Substitutions in a nanobody against elongation factor 1-beta

The target is elongation factor 1-beta from Archaeoglobus fulgidus: MGSVMMKIRVMPSDVDVDLNEVLEKIKNIQMEGVEIRDSAIQPIAFGLKAIVLMAVMPDMEGIGDRYIEEIGKIEGVESVEIEDMELL

The starting nanobody, numbered sequentially along its chain, is: QVQLVESGGGLVQPGGSLRLSCAASGRLFSDVSPRVGAWFRQAPGQGLEAVATIVGARGITYYADSVKGRFTISRDNSKNTLYLQMNSLRAEDTAVYYCAAADMYDPDSSYWGQGTLVTVSS

Backbone model:
């Protein structure tokens, strides 16, 4: 069974959300087989910032969607989008 | 080579409403790539203030505290146009309003309009 790498963008609910706190909560999500390989708080235009993650997980139906859903439950998260996906 | 042109400014009484439009040349506000649209304003004697921002294909919006609940940013990708609906206008909303756009991950890619004047007065 192979693995999938997903590039995920997490947008805050407001400009004053502490994205470092949000990132720490993302890192604390316990979900079997899911590992964050890289993360950054990325500046975007007009003074906004987003969290960008590179996460690896088993290539199993529904696991990516569950991970996205768990991130979306975190306070301060407005949206979670998959920007890219690659089979490993 | 991309141009932004604002319209819809003018004189309005306190408590009134006004809708600003920002037409872009080219496919700046299309739903194809991640982009950021924004409205800024500059009141007489003041610095430039970010008013509202709309981000990405999902259209996630952000507002200055001074306009929350009164202003709404939106876009119509089929018309390549960004909008600012301004309700419950106050004298302190008097300013030149600028439309702006940029690629999400390239902050140096910004485009700006020439501005449209909004005057809120009796």

All structures and binding effects here are model predictions, and experiments might show something different.

Round 1. The starting design, the first template, receives p.Pro34Ser + p.Val55Ile + p.Arg58Gly + p.Asp108Ser. In CDR2, Val55 touches target Met11 and Arg58 forms a salt bridge with target Glu81; the other two make no lasting contact. Predicted affinity decreases slightly, so the template stays. Ile55 adds target Leu48, while Gly58 offers Glu81 only a backbone hydrogen bond. The lost charge pair may contribute, though no substitution is isolated.

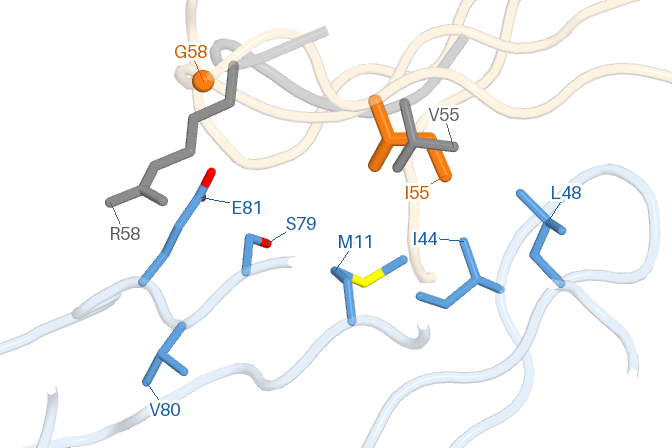
Binder p.Val55Ile + p.Arg58Gly, with old side chains gray, new ones orange, and target residues, including Met11, Leu48 and Glu81, blue. In every panel, a dashed line is a polar contact in that particular model; the text counts only contacts that most of the models share.

Round 2. The substitution p.Val55Leu enlarges the residue resting against target Met11. Predicted affinity is essentially unchanged, and valine stays. Leu55 still meets Met11, as binder Ile60 now does, but Ile60 leaves target Glu78 and Ser79, so gains and losses may cancel.

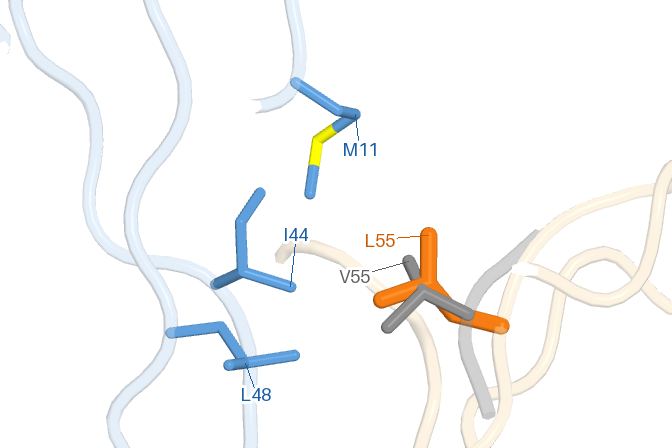
Binder p.Val55Leu beside target Met11, Ile44 and Leu48.

Round 3. In CDR3, p.Tyr105Thr replaces a tyrosine that hydrogen-bonds to target Arg9 and Glu83 and lies against target Gln42 and Ile44. The calculation has no real preference, and the template stands. Thr105 makes no stable contact; new packing by binder Val55 and Ile60 may compensate.

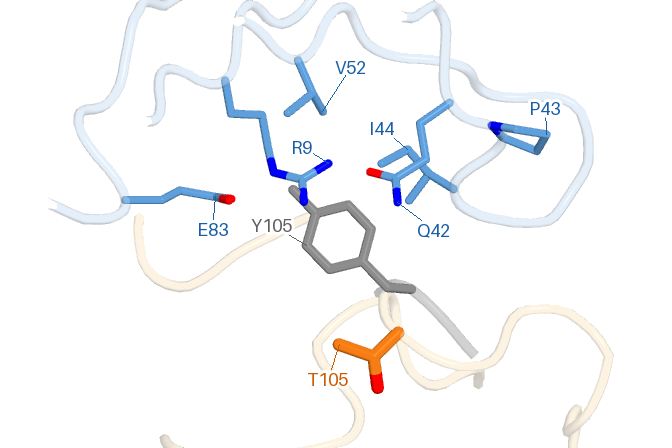
Binder p.Tyr105Thr with target Arg9, Gln42, Ile44 and Glu83.

Round 4. This round combines p.Val55Ile + p.Ala101Leu + p.Met104Ile + p.Tyr105Asn. Val55 and Tyr105 have the contacts described above, Ala101 grazes target Phe46, and Met104 touches target Arg9 and Ile44 while its backbone bonds to that of target Ala45. The variant underperforms in silico and is dropped. Ile55 gains packing, but Ile104 hardly reaches the target and Asn105 keeps only the Arg9 hydrogen bond. A looser CDR3 is a plausible cause.

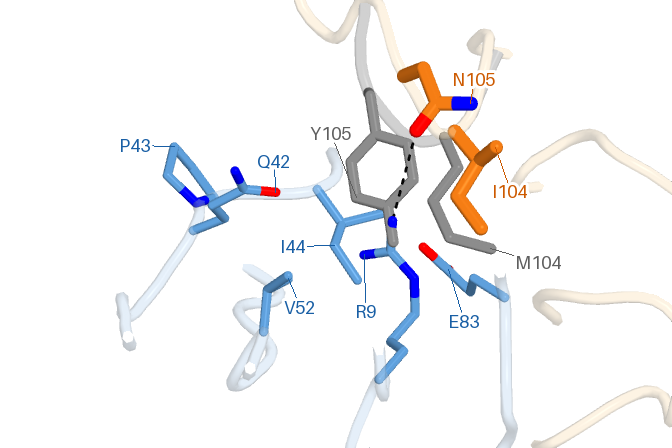
Binder p.Met104Ile + p.Tyr105Asn with target Arg9, Gln42, Ile44 and Glu83.

Round 5. In CDR2, p.Tyr62Glu replaces a tyrosine that sits among target Met11, Pro12, Asp14, Val15 and Leu48 and hydrogen-bonds to the Pro12 backbone. It is strongly disfavored by the calculation and discarded. The model cannot place this binder reliably. Presumably, glutamate fails to cover the largely nonpolar patch and brings negative charge near Asp14.

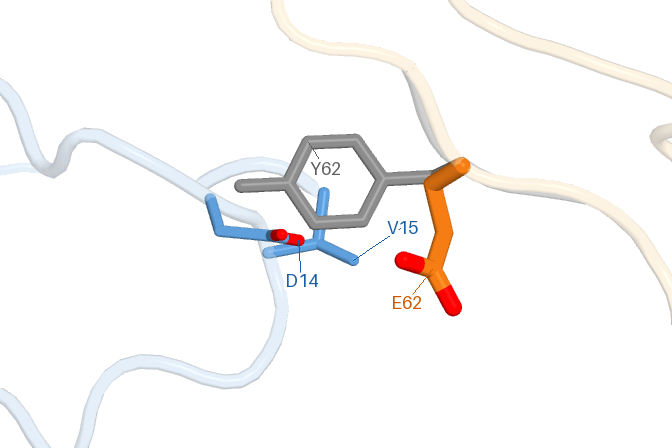
Binder p.Tyr62Glu with target Asp14 and Val15, the old binder overlaid on the new pose.

Round 6. CDR1 and CDR3 change together in p.Pro34Ser + p.Gly37Met + p.Pro107Leu + p.Ser110Asn. Pro34 and Gly37 have no regular partner, Pro107 brushes target Ala45, and Ser110 lies against target Phe46. The variant outperforms the template in silico and replaces it. Met37 and Asn110 only skim Phe46, and Ser34 and Leu107 make no lasting contact. The contacts do not explain the gain, and no single substitution can be credited.

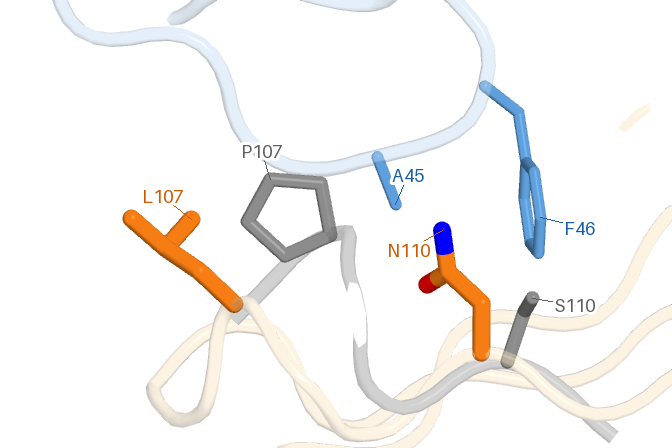
Binder p.Pro107Leu + p.Ser110Asn with target Ala45 and Phe46.

Round 7. With p.Met104Gly, CDR3 gives up a side chain that rests on target Ile44. Predicted affinity decreases, and methionine stays. Gly104 only grazes target Pro43, Ile44 and Ala45, and binder Tyr105 shifts its hydrogen bond from target Glu83 to Arg9. Lost hydrophobic packing and a more flexible loop are likely costs.

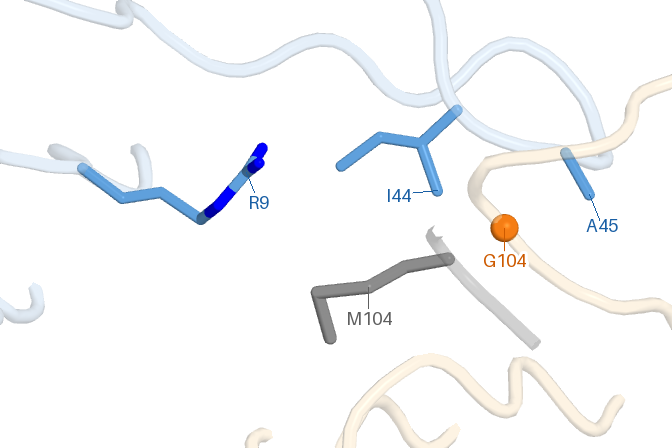
Binder p.Met104Gly beside target Arg9, Ile44 and Ala45.

Round 8. On its own, p.Asp108Ser removes a CDR3 charge with no consistent target partner. It is expected to hurt and is set aside. Ser108 has no partner either, but binder Met104 loses its packing against target Ile44, suggesting that the aspartate helps shape the loop.

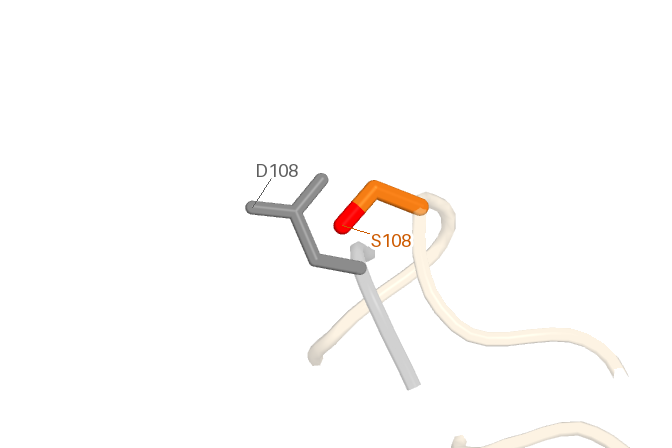
Binder p.Asp108Ser, with no target residue close enough to draw.

Round 9. The substitution p.Arg58Thr replaces the arginine paired with target Glu81. By the model, this variant is less likely to bind, so arginine remains. The short, neutral threonine scarcely reaches Glu81. Losing the salt bridge is the likely reason, although it also disappears in round 3 without a net cost.

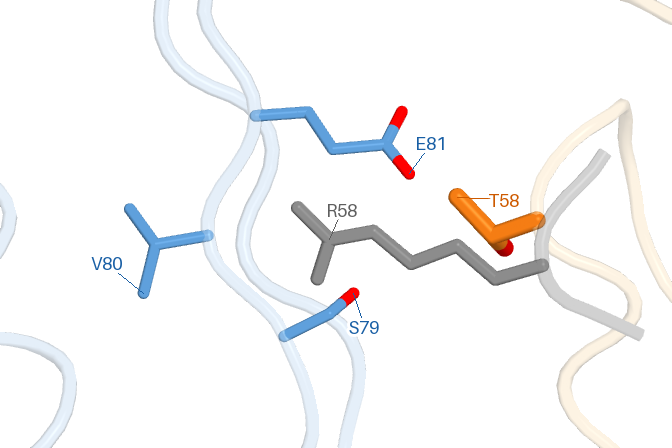
Binder p.Arg58Thr with target Ser79, Val80 and Glu81.

Round 10. Next comes p.Val55Ile + p.Met104Ile + p.Ser109Arg + p.Asn110Thr. Val55 lightly touches target Met11 and Leu48, Met104 meets target Ile44, Ser109 has no regular partner, and Asn110 skims target Phe46. The set is disfavored by the calculation and dropped. Ile55, Ile104 and Thr110 pack against target Leu48, Ile44 and Phe46, respectively, while binder Ile60 leaves Met11. These mixed shifts give no clear cause.

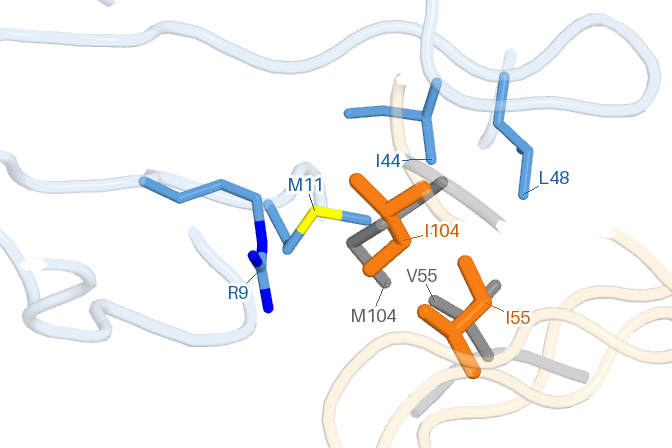
Binder p.Val55Ile + p.Met104Ile with target Arg9, Met11, Ile44 and Leu48.

Round 11. In CDR2, p.Ile60Asn puts an amide where isoleucine touches target Met11. The variant performs about equally in silico, and the template is retained. Asn60 hydrogen-bonds to target Ser79, apparently an even trade for the nonpolar contact.

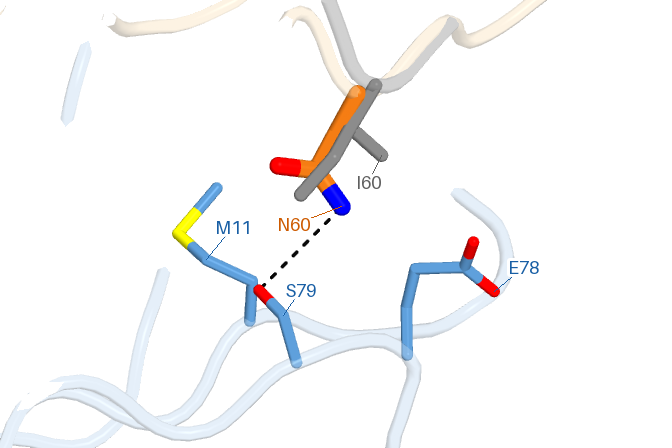
Binder p.Ile60Asn beside target Met11, Glu78 and Ser79.

Round 12. With p.Met104Glu, an acid replaces the methionine lying against target Ile44. Predicted affinity decreases sharply, and the variant is discarded. Glu104 keeps that contact and forms a salt bridge with target Arg9, but sits near target Glu83, while binder Tyr62 loses its hold on target Pro12. Charge repulsion and the shifted tyrosine probably outweigh the new bridge.

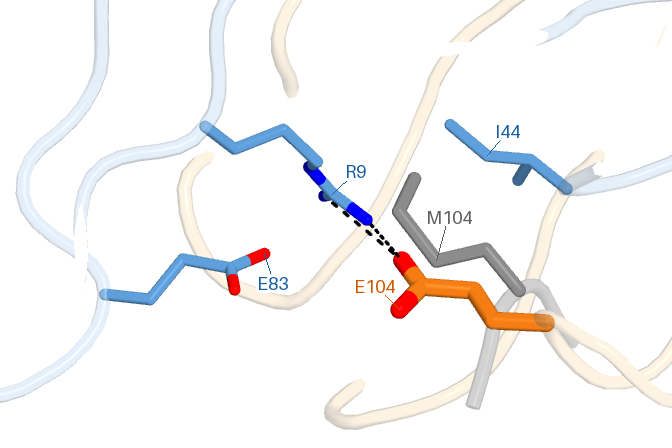
Binder p.Met104Glu with target Arg9, Ile44 and Glu83.

Round 13. In CDR3, p.Asp103Leu replaces an aspartate that makes no lasting target contact. Predicted affinity increases, and the variant becomes the template. Leu103 merely brushes target Ile44, but binder Tyr105 gains a backbone-to-backbone hydrogen bond with Ile44 and packs against it and target Val52. The benefit seems indirect, through a better-seated loop.

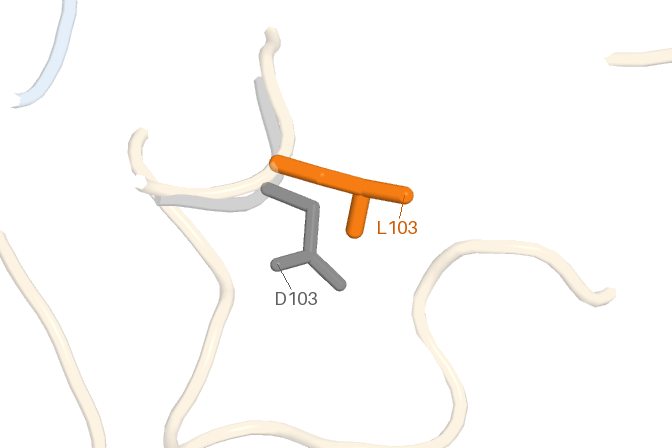
Binder p.Asp103Leu, with no target residue within drawing range.

Round 14. The template receives p.Met37Thr + p.Leu103Gly + p.Ser109Arg + p.Asn110Gln. Met37 and Ser109 now lack regular partners, Leu103 brushes target Ile44, and Asn110 rests on target Phe46. The combination underperforms in silico and is not kept. Gln110 retains Phe46, and Thr37 and Gly103 make only glancing contacts. Binder Tyr105 loses its backbone bond to Ile44, and binder Arg58 its salt bridge; either loss could contribute.

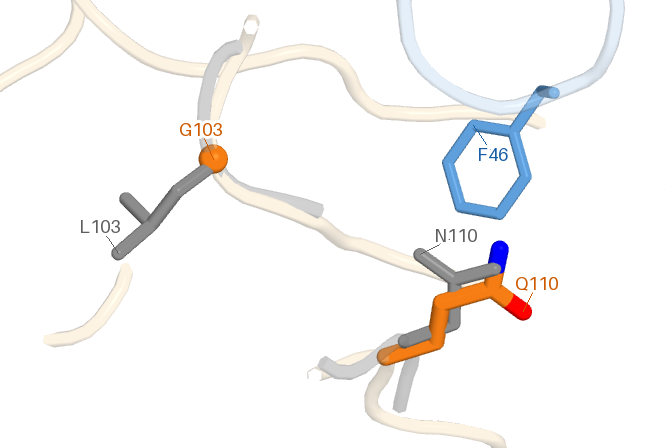
Binder p.Leu103Gly + p.Asn110Gln with target Phe46.

Round 15. The substitution p.Ala102Phe puts an aromatic ring where a CDR3 alanine meets target Phe46. By the model, the variant is far less likely to bind, and alanine stays. No reliable arrangement of the complex emerges. The likeliest explanation is that the new ring takes space Phe46 needs.

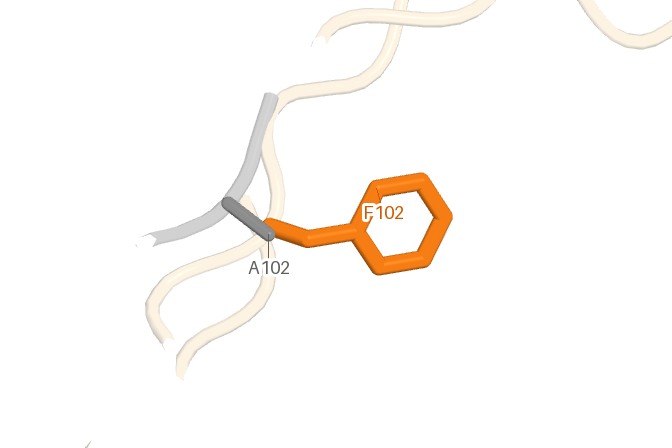
Binder p.Ala102Phe, the old binder overlaid on the new pose, with no target residue near enough to draw.

Round 16. This round tests p.Val55Ile + p.Met104Ile + p.Leu107Pro + p.Asn110Asp. Val55 touches target Met11, Met104 target Arg9 and Ile44, Leu107 target Pro43, and Asn110 target Phe46. The set is expected to hurt and is dropped. Ile55 adds target Leu48, but Ile104 loses Arg9, Pro107 leaves Pro43, and Asp110 only skims Phe46. Thinner CDR3 packing may be responsible.

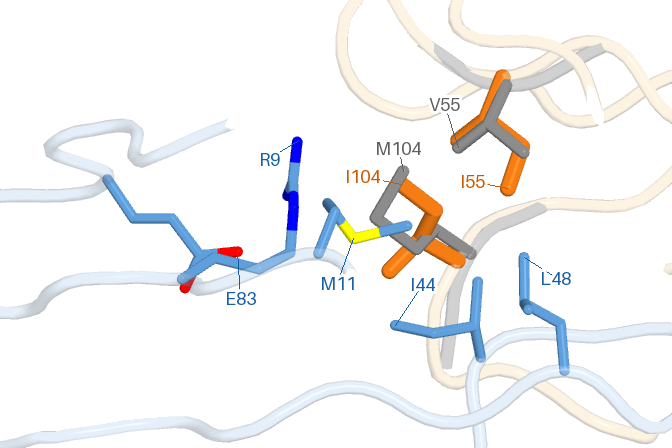
Binder p.Val55Ile + p.Met104Ile with target Arg9, Met11, Ile44, Leu48 and Glu83.

Round 17. Alone, p.Ser109Arg adds positive charge at a CDR3 position with no consistent target contact. It is slightly favored by the calculation and enters the template. Arg109 also finds no partner, so the contacts offer no explanation, though long-range attraction to this acidic target is possible. Its presence in rounds 10 and 14 shows that a disfavored set can contain a substitution predicted to help by itself.

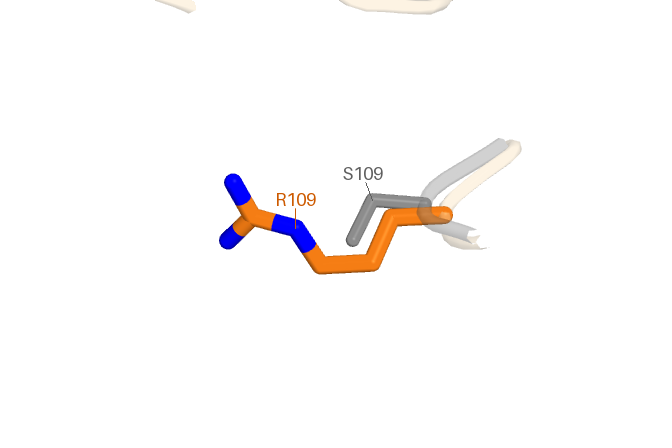
Binder p.Ser109Arg, with no target residue close enough to show.

The best design overall carries p.Pro34Ser + p.Gly37Met + p.Asp103Leu + p.Pro107Leu + p.Ser109Arg + p.Ser110Asn. It far outperforms the starting nanobody in silico, and its interface is predicted with confidence.

Its sequence is: QVQLVESGGGLVQPGGSLRLSCAASGRLFSDVSSRVMAWFRQAPGQGLEAVATIVGARGITYYADSVKGRFTISRDNSKNTLYLQMNSLRAEDTAVYYCAAALMYDLDRNYWGQGTLVTVSS

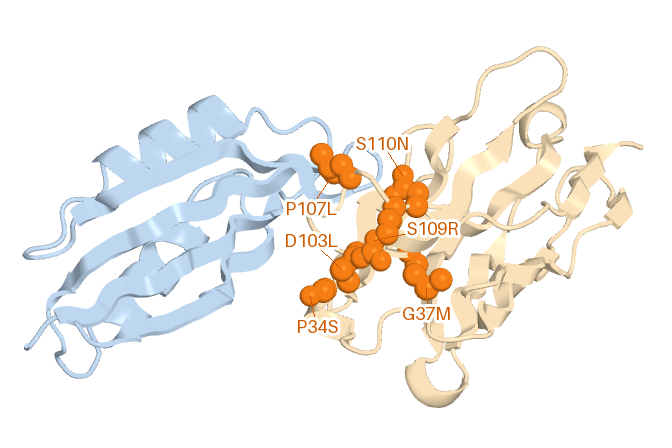
The final complex, with the target pale blue, the binder pale orange, and side chains that differ from the start as orange spheres.

Against this target, the predictions favor a binder that cradles target Phe46 with Val36, Ala38, Phe40, Ala100, Ala102 and Asn110, keeping position 102 small. They also favor aromatic Tyr62 on the patch around target Pro12, flexible, nonpolar Met104 against target Ile44, and positive Arg58 opposite target Glu81. Binder Lys68 pairs with target Asp14, but is untested. Positions 55, 60 and 105 are more forgiving, tolerating leucine, asparagine and threonine, respectively, in the templates tested.

CDR3 positions with little direct contact also matter: the calculation prefers leucine at 103, aspartate at 108 and, slightly, arginine at 109. The substitutions at 34, 37, 107 and 110 are supported only as a group. The predictions argue most strongly against a bulky ring at 102 and glutamate at 62 or 104, and also against glycine at 104 and threonine at 58. Isoleucines at 55 and 104 appear only together, in disfavored sets, apart from Ile55 in the slightly disfavored round 1, so their separate effects remain unknown.